The surface covered by the starting binder combined an exposed strand, the flank of a helix and several loops bearing aromatic and charged side chains. It belonged to a CFEM domain-containing extracellular membrane protein from Teratosphaeria, of which the sequence used here may represent a single domain. The binder was a 77-residue miniprotein. All structures were modelled and all effects on binding predicted from them; nothing was measured.

Target sequence: MHLPLLFTVTVWLLAPSAHGQDLDDTLDARGVGCQDDIVKFCQCVDVASRFATPIYNKERTRAACKAYPVREGTPQFTFDEHIDLCWDKIGVKGKHRPFCGDVFANRCGVEIEDRTFGSCADKPNDPQFVH

Starting binder: GRIKPLEPADNEEEVRRQLRKLFPDEEDVEEALREIIEAYRELLKNPSAKVRRVVFQTPDGRVYTVIVRKELKGLLQ

Computed backbone of the complex, before any changes:
């Protein structure tokens, strides 16, 4: 029995017609496998022991921000010197995309023994954030 | 790793209840509570500060932050 007749499939993938200006602002977060940790602002903090006051780490925040993966052809997320946080300041088509907090946070620590972690929230004035 | 905030609590018993979910050893619960109380005392010493933060790492490696505000009643008698 030949199988070639079973594989005659016309695949018309109708990409959702984005009206030319509409953008799903979660595309970058979903594109890296984010499930429920979709956030707008992140920073890296050092936590020296299992009970510690977190200390802001500007250089690791910059580095994690630069290393965050984005879709080809879209701008990187921006480390914003004014608020000391990483976010989509430039935006895409006038919208500021969220990203995945877990993915950002994994870029805060470079070595497996690093004590640098990611804090993220939806607002730049969230009380979690330290300076 | 990703730091998550603990749920709000406005009294010592609720804070203990949340800490017991995170730390099976009562000595760790008491140490964590002592750190929170110390953060609260430090917060009261600084008139311009509105919050102070303490980060906890649980035995399974998860990391939580406690945000201490001056309105935390019941933590200091």
């Amino acid at each position: 029995m030949h199988l070639p007749l079973l594989f005659t499939v016309t695949v018309w993938l109708l990409a959702p017609s984005a009206h030319g200006q509409d953008l799903d602002d979660t595309l970058d977060a979903r594109g890296v496998g984010c499930q429920d940790d979709i956030v707008k602002f992140c920073q890296c903090v050092d936590v020296a022991s299992r009970f510690a006051t977190p200390i802001y780490n500007k250089e690791r925040t910059r580095a994690a921000c630069k290393a965050y993966p984005v879709r080809e052809g879209t701008p990187q997320f921006t480390f914003d010197e004014h608020i000391d946080l990483c976010w989509d300041k430039i935006g895409v088509k006038g919208k500021h995309r969220p990203f995945c907090g877990d993915v950002f946070a994994n870029r805060c620590g470079v070595e497996i023994e690093d004590r640098t972690f990611g804090s993220c929230a939806d607002k730049p004035n969230d009380p979690q954030f330290v300076h | 790793g990703r730091i998550k905030p603990l749920e709000p609590a406005d009294n010592e018993e609720e804070v203990r209840r949340q800490l017991r979910k995170l730390f099976p050893d009562e000595e760790d619960v008491e140490e964590a509570l002592r750190e929170i109380i110390e953060a609260y005392r430090e917060l009261l010493k600084n008139p311009s500060a509105k919050v102070r933060r303490v980060v906890f790492q649980t035995p399974d490696g998860r990391v939580y932050t406690v945000i201490v505000r001056k309105e935390l009643k019941g933590l200091l008698q």

In the starting model, the binder's N-terminus paired with the backbone of target Gly118, while its second strand hydrogen-bonded to target Arg50 and Ala52. Its second helix met target Arg50 and Phe51, and its third strand lay against target Phe117, Pro127 and Gln128. Each variant was built from, and compared with, the current lead, meaning the best design up to that point.

## Variant 1: T58A

With T58A, predicted binding weakened sharply. Thr58, in the binder's second strand, had made no persistent target contact, yet the alanine variant could not be placed reliably on the target. The contacts did not explain this loss, although threonine favors strands more than alanine does and may have supported the fold.

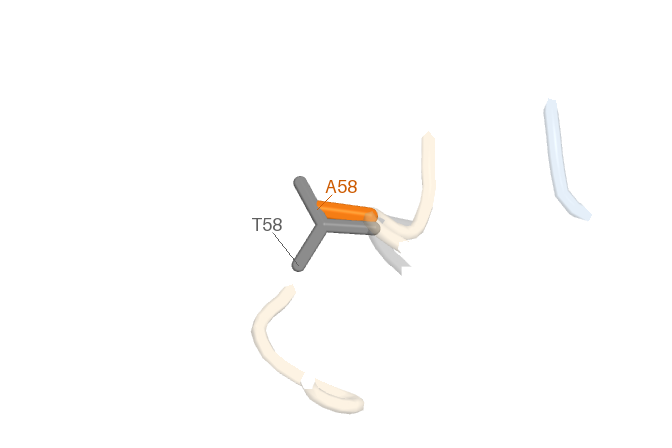
T58A laid onto the earlier pose, with the old side chain gray and the new orange; target residues, blue in close-ups, are too distant to appear here. These views use one predicted model apiece and draw its polar contacts as dashes; the text goes by what most predictions agree on, which may be fewer bonds.

## Variant 2: I3V

The I3V mutation was predicted to weaken binding relative to the current lead. Ile3, in the binder's N-terminal loop, had rested against target Phe117 and Gly118. Valine kept the Phe117 contact and the backbone hydrogen bond to Gly118, but lost the packing against Gly118, and the binder shifted. Isoleucine's extra carbon probably helped seat this segment.

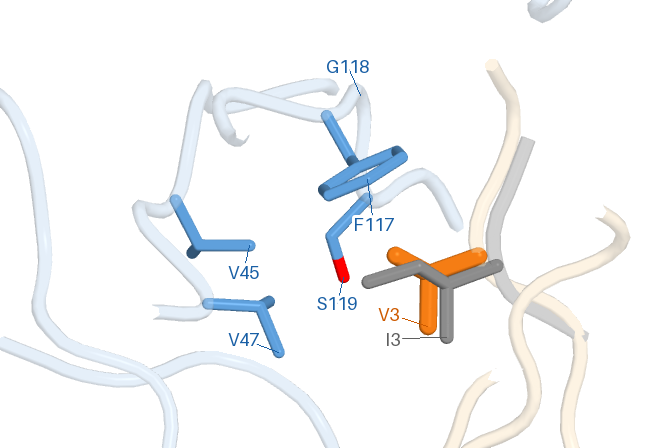
I3V beside target Val45, Val47, Phe117, Gly118 and Ser119.

## Variant 3: E31M

E31M was introduced into the binder, and the computed outcome was a steep decline in binding. Glu31, in the second helix, had formed a salt bridge with target Arg50 and touched Phe51. Neutral methionine could not form that ion pair, but the variant had no dependable bound model, so the cause remained uncertain.

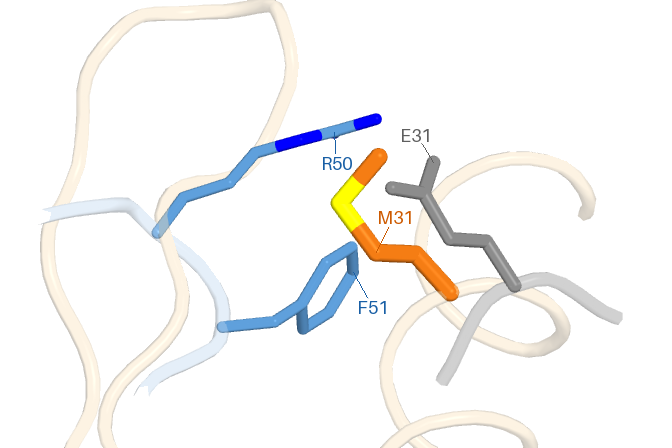
E31M superimposed on the earlier pose, with target Arg50 and Phe51.

## Variant 4: F23L

With F23L, modelled binding fell greatly. Phe23, in a binder loop, had lain against target Phe51, whereas the leucine variant adopted no convincing bound arrangement. Since leucine is also hydrophobic, the size or flat shape of the ring probably mattered. The starting design remained the current lead.

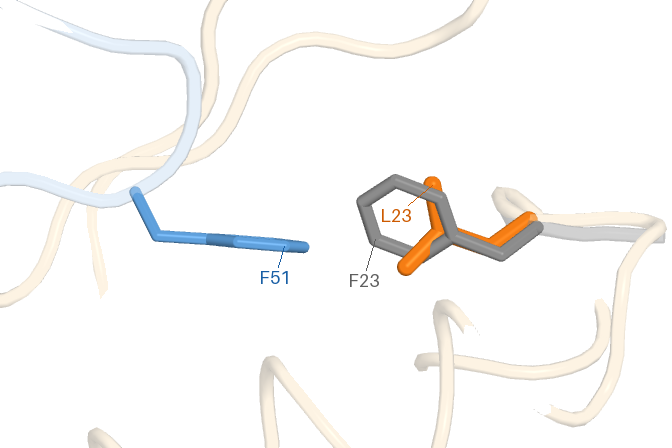
F23L laid onto the earlier pose, next to target Phe51.

## Variant 5: K4R

The K4R mutation was predicted to improve binding over the current lead. Lys4, in the binder's first strand, had only grazed target Asp37, but arginine formed salt bridges with both Asp37 and Asp102. Its broad guanidinium group apparently spanned two carboxylates that lysine's single amine had not. K4R was carried forward.

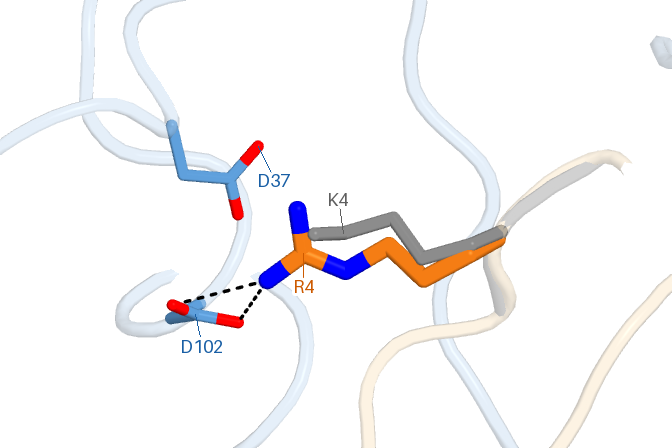
K4R with target Asp37 and Asp102.

## Variant 6: R53H

The binder next received R53H, and the predicted outcome was an improvement. Arg53, in the second strand, had contacted target Pro54 and Gln128 and hydrogen-bonded to the backbone of Pro127 and Phe129. Histidine kept that packing, added Val130 and bonded to the backbone of Pro127 and Gln128. A compact, polar ring seemed to fit these target loops better than a long, flexible chain. R53H was retained.

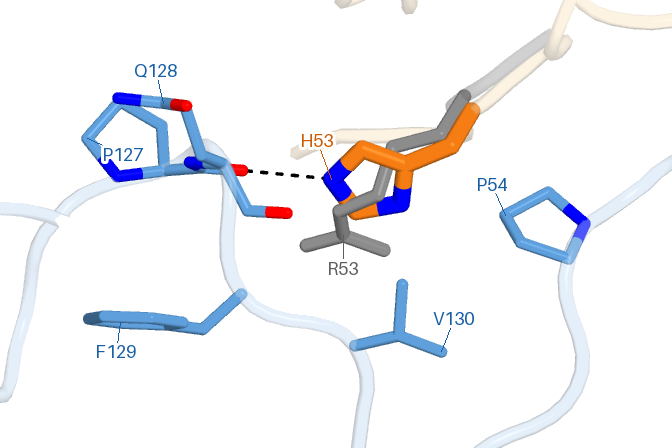
R53H among target Pro54, Pro127, Gln128, Phe129 and Val130.

## Variant 7: I3H

With I3H, predicted binding became far weaker. Binder Ile3 had combined packing against target Phe117 with a backbone bond to Gly118, and the histidine variant could not be positioned with confidence. Together with I3V, this suggested that the site preferred an aliphatic side chain of isoleucine's size.

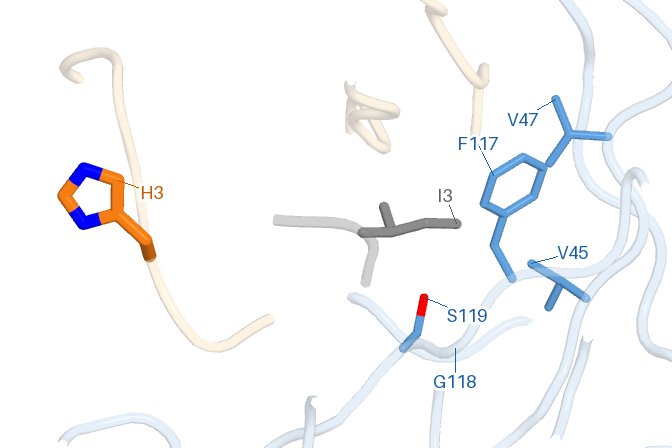
I3H overlaid on the earlier pose, near target Val45, Val47, Phe117, Gly118 and Ser119.

## Variant 8: T65Q

The T65Q mutation left computed binding about level with the current lead. Thr65, in the binder's third strand, had lacked a stable partner, whereas the longer glutamine hydrogen-bonded to the backbone of target Gln128. Binder Arg2 also gained packing against target Asp37. The new bond may merely have repaid the cost of ordering and desolvating glutamine, and the mutation was not kept.

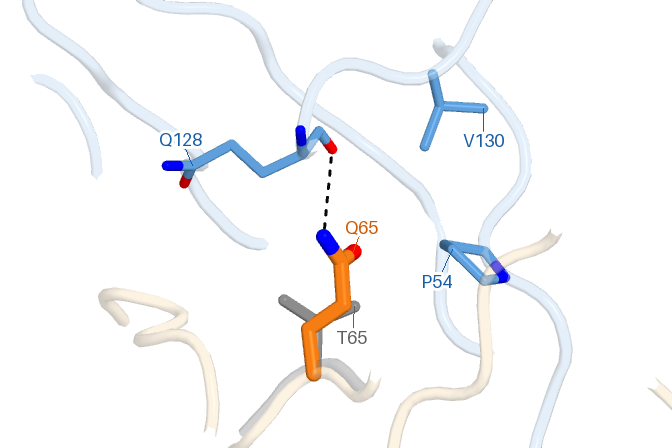
T65Q near target Pro54, Gln128 and Val130.

## Variant 9: D28A

D28A was made in the binder's second helix, and the modelled result was a large decline in binding. Alanine removed the salt bridge to target Arg50, and the binder moved. Its Phe23 and Ala32 left target Phe51, and its Val55 lost the backbone bond to target Ala52. New contacts from binder Pro5 and Pro8 to target Trp12 and Val11 did not compensate. Asp28 therefore appeared to hold this side of the interface in register.

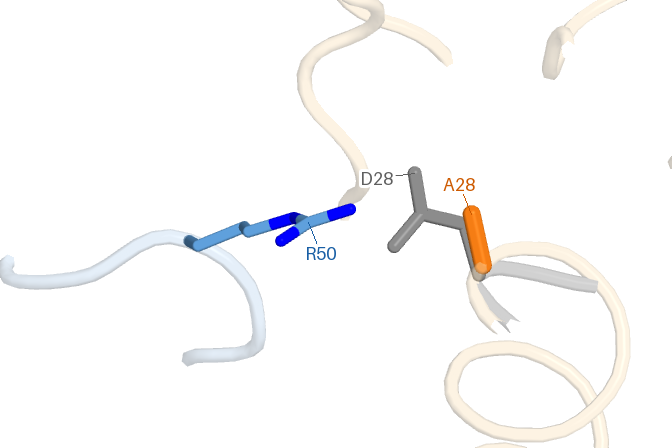
D28A and target Arg50, with the old binder laid onto the new pose.

## Variant 10: Q57I

With Q57I, predicted binding improved. Gln57, in the binder's second strand, had hydrogen-bonded to target Arg115. Isoleucine gave up that bond, preserved the packing and backbone pairing with target Arg50, and reached Ile112 and Phe117. Binder Gly1 also gained a backbone bond to target Gly109. Covering the hydrophobic patch was probably worth more than the polar contact, and Q57I joined the current lead.

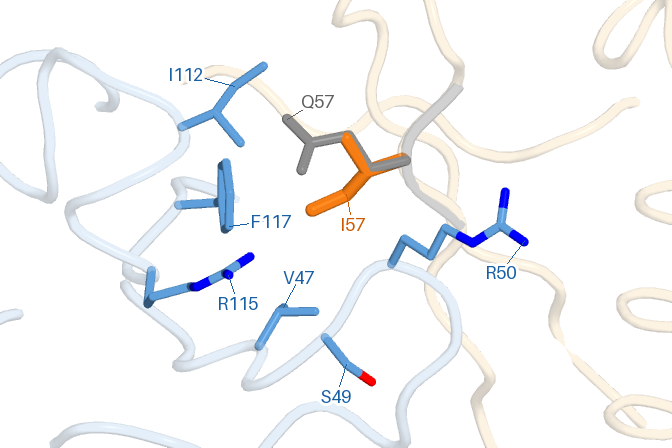
Q57I among target Val47, Ser49, Arg50, Ile112, Arg115 and Phe117.

## Variant 11: R17E/F56L

The double mutation R17E/F56L was predicted to strengthen binding relative to the current lead. Position 17, in the binder's first helix, made no lasting target contact with either side chain. In the second strand, Leu56 lay against target Phe51 as phenylalanine had. Elsewhere, binder Gly1 gained a backbone bond to target Ala105, and binder Ile3 settled against target Gly118. Neither mutation was tested alone, so the gain could not be assigned; both were carried forward.

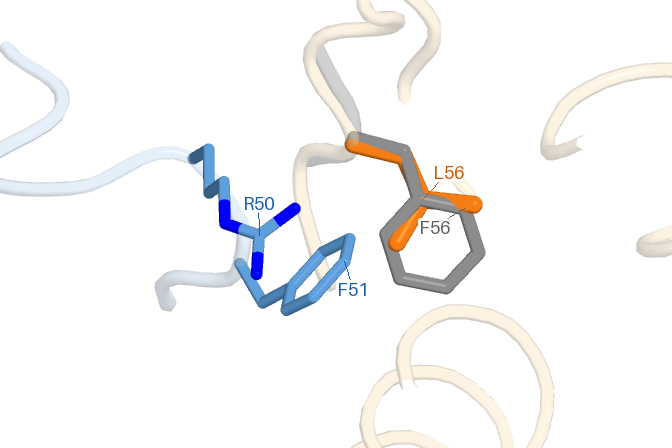
F56L beside target Arg50 and Phe51.

## Variant 12: L56D

L56D was then introduced, and the computed outcome was a severe loss of binding. Aspartate still touched target Phe51 and added a salt bridge to Arg50, while binder Glu35, Val54 and Val55 gained contacts with target Phe51. However, binder Phe23 left that ring, Gly1 lost its bond to target Ala105, and binder Ile3 lost its packing against target Gly118. Placing a charge against an aromatic ring probably cost more than the ion pair returned.

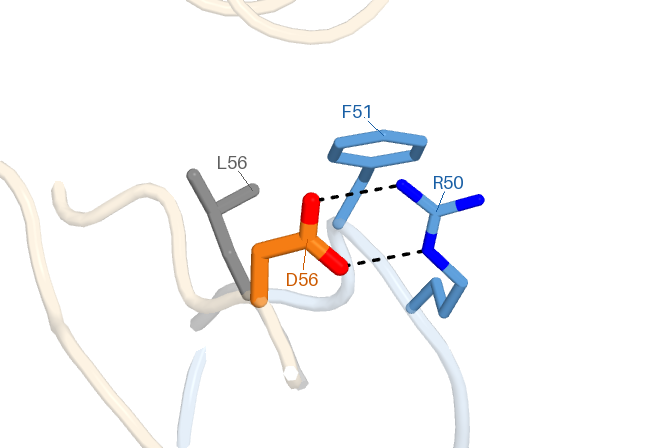
L56D with target Arg50 and Phe51.

## Variant 13: T65S

With T65S, predicted binding held roughly steady. Binder Thr65 now brushed target Gln128, and the smaller serine lost this marginal contact; binder Ile3 also lost its packing against target Gly118. As with glutamine, position 65 seemed to contribute little, and threonine stayed.

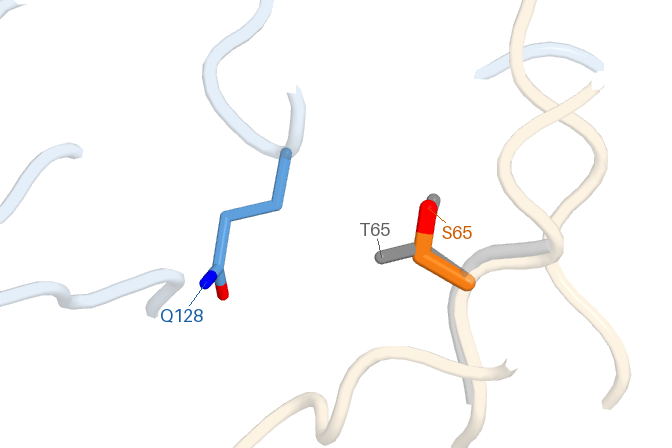
T65S near target Gln128.

## Variant 14: G1V

The G1V mutation was predicted to leave binding essentially unchanged. At the binder's N-terminus, valine preserved the backbone bonds to target Ala105, Gly109 and Gly118 and added packing against Glu111, Ile112 and Phe117. The lack of benefit suggested that this position worked mainly through its backbone. The current lead kept glycine.

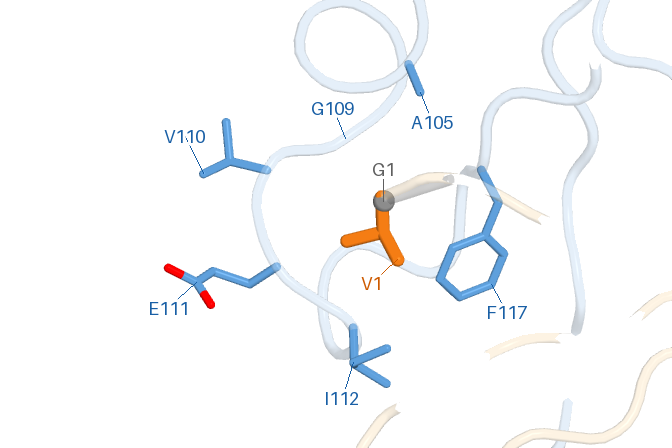
G1V among target Ala105, Gly109, Val110, Glu111, Ile112 and Phe117.

## Variant 15: F23K

The binder was given F23K, and the modelled outcome was a decline in binding. Unlike phenylalanine, lysine did not engage target Phe51. Binder Gly1 also lost its bond to target Ala105, and binder Arg69 left target Pro127. The result again pointed to the value of the ring, although the contacts did not explain why leucine had incurred the larger penalty in an earlier background.

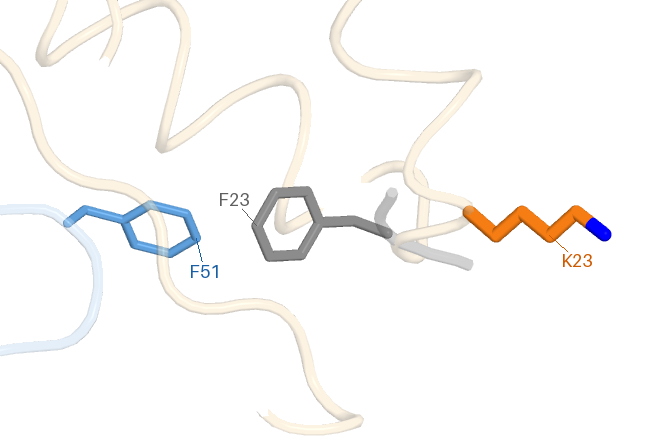
F23K beside target Phe51.

## Variant 16: R52M

With R52M, computed binding stayed about the same. Both side chains, on the binder's second strand, only skimmed target Thr53, so the charge probably mattered little. Binder Glu35 gained contact with target Phe51, and the backbone of binder His53 bonded to target Thr53, without evident benefit. The mutation was not adopted.

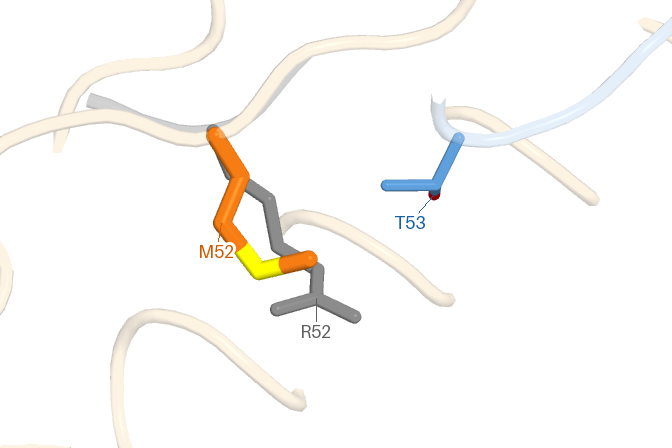
R52M next to target Thr53.

## Variant 17: F23Y/L56I

The paired mutations F23Y/L56I were predicted to weaken binding against the current lead. Binder Ile56 still met target Phe51, but Tyr23 scarcely reached it. Binder Asp28 lost its salt bridge to target Arg50, and binder Glu31 and Ile3 lost packing against target Phe51 and Gly118, respectively. New contacts from binder Glu35, Leu43 and Val51 did not make up the difference. The added hydroxyl, the altered branching or both may have disturbed the cluster around target Phe51.

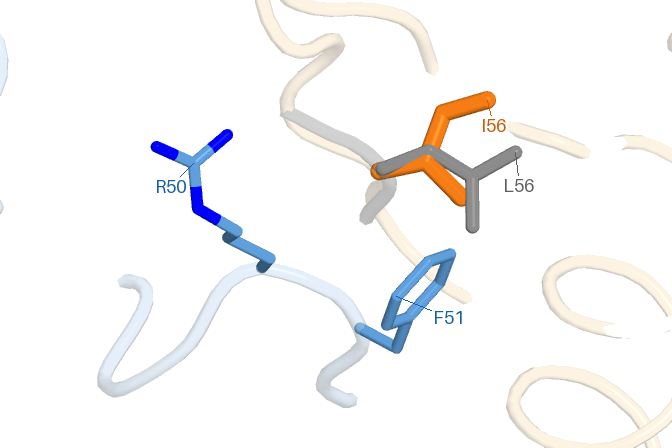
L56I with target Arg50 and Phe51.

## Variant 18: E31Y

E31Y was placed in the binder's second helix, and no appreciable change in binding was predicted. Tyrosine stayed against target Phe51 but lost the salt bridge to Arg50, and binder Ile3 lost its packing against target Gly118. That salt bridge was thus dispensable in this background, so charge loss alone was an unconvincing explanation for E31M. Aromatic packing may have compensated where methionine could not. Glu31 was retained.

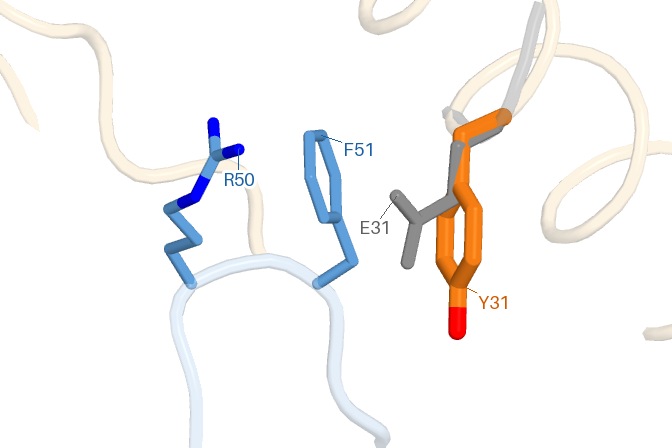
E31Y beside target Arg50 and Phe51.

## Variant 19: R2N

With R2N, predicted binding weakened. Arg2, in the binder's N-terminal loop, had formed a salt bridge with target Asp37, lain along Gly101, Ala105 and Cys120, and bonded to the Cys120 backbone. Asparagine managed only a hydrogen bond to Asp37 and packing against Gly101 and Asp102. Despite some gains elsewhere, binder Gly1 lost its bonds to target Ala105 and Gly109, and binder Pro5 left target Gln128. Arginine's reach and charge probably secured the whole terminus.

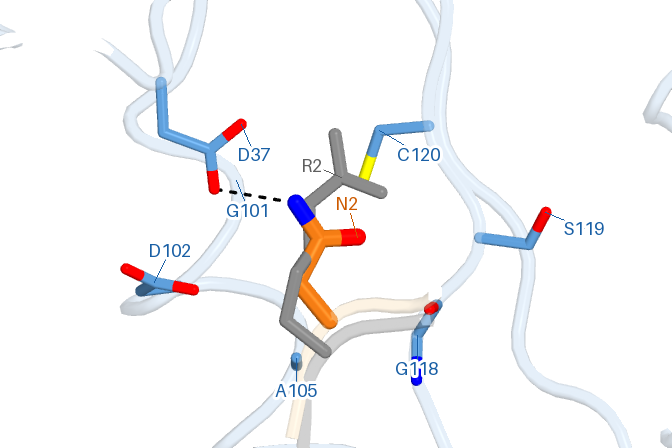
R2N among target Asp37, Gly101, Asp102, Ala105, Gly118, Ser119 and Cys120.

## The final design and the target's preferences

The best design overall was variant 11, carrying K4R/R17E/R53H/F56L/Q57I. It was predicted to bind far better than the starting design, through a confidently modelled interface.

Final binder: GRIRPLEPADNEEEVREQLRKLFPDEEDVEEALREIIEAYRELLKNPSAKVRHVVLITPDGRVYTVIVRKELKGLLQ

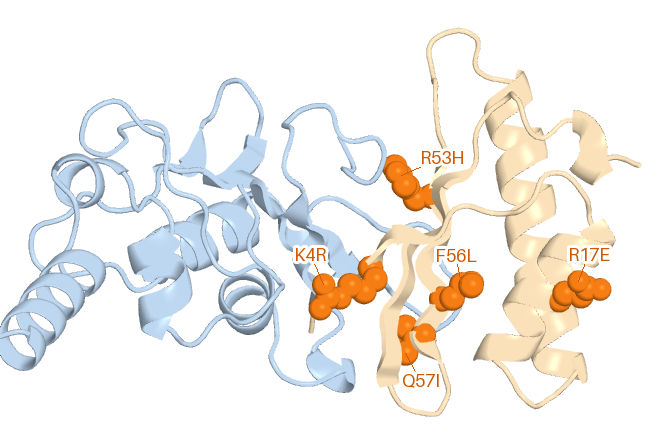
The final complex, with the target pale blue, the binder pale orange and side chains that differ from the start shown as orange spheres.

At the binder's N-terminus, the predictions favored backbone pairing through positions 1 and 3, isoleucine at 3 against target Phe117, and arginines at 2 and 4 facing the acidic patch of target Asp37 and Asp102. Along the binder's second strand, they favored histidine at 53, backbone pairing through 55 and 57, and a hydrophobic side chain at 57 to cover target Ile112 and Phe117. Around target Arg50 and Phe51, the preferred binder residues were phenylalanine at 23, aspartate at 28, glutamate or tyrosine at 31, and a hydrophobic residue at 56, where leucine was favored in combination with Glu17.

Binder positions 1, 52 and 65 tolerated the mutations tried, without predicted gain. The models disfavored shortening Arg2, replacing Ile3 or Phe23, and introducing alanine at 28 or 58, methionine at 31 or aspartate at 56. Added contacts alone were a poor guide: predicted binding improved when they came with the N-terminal pairing and the cluster around target Phe51 left intact.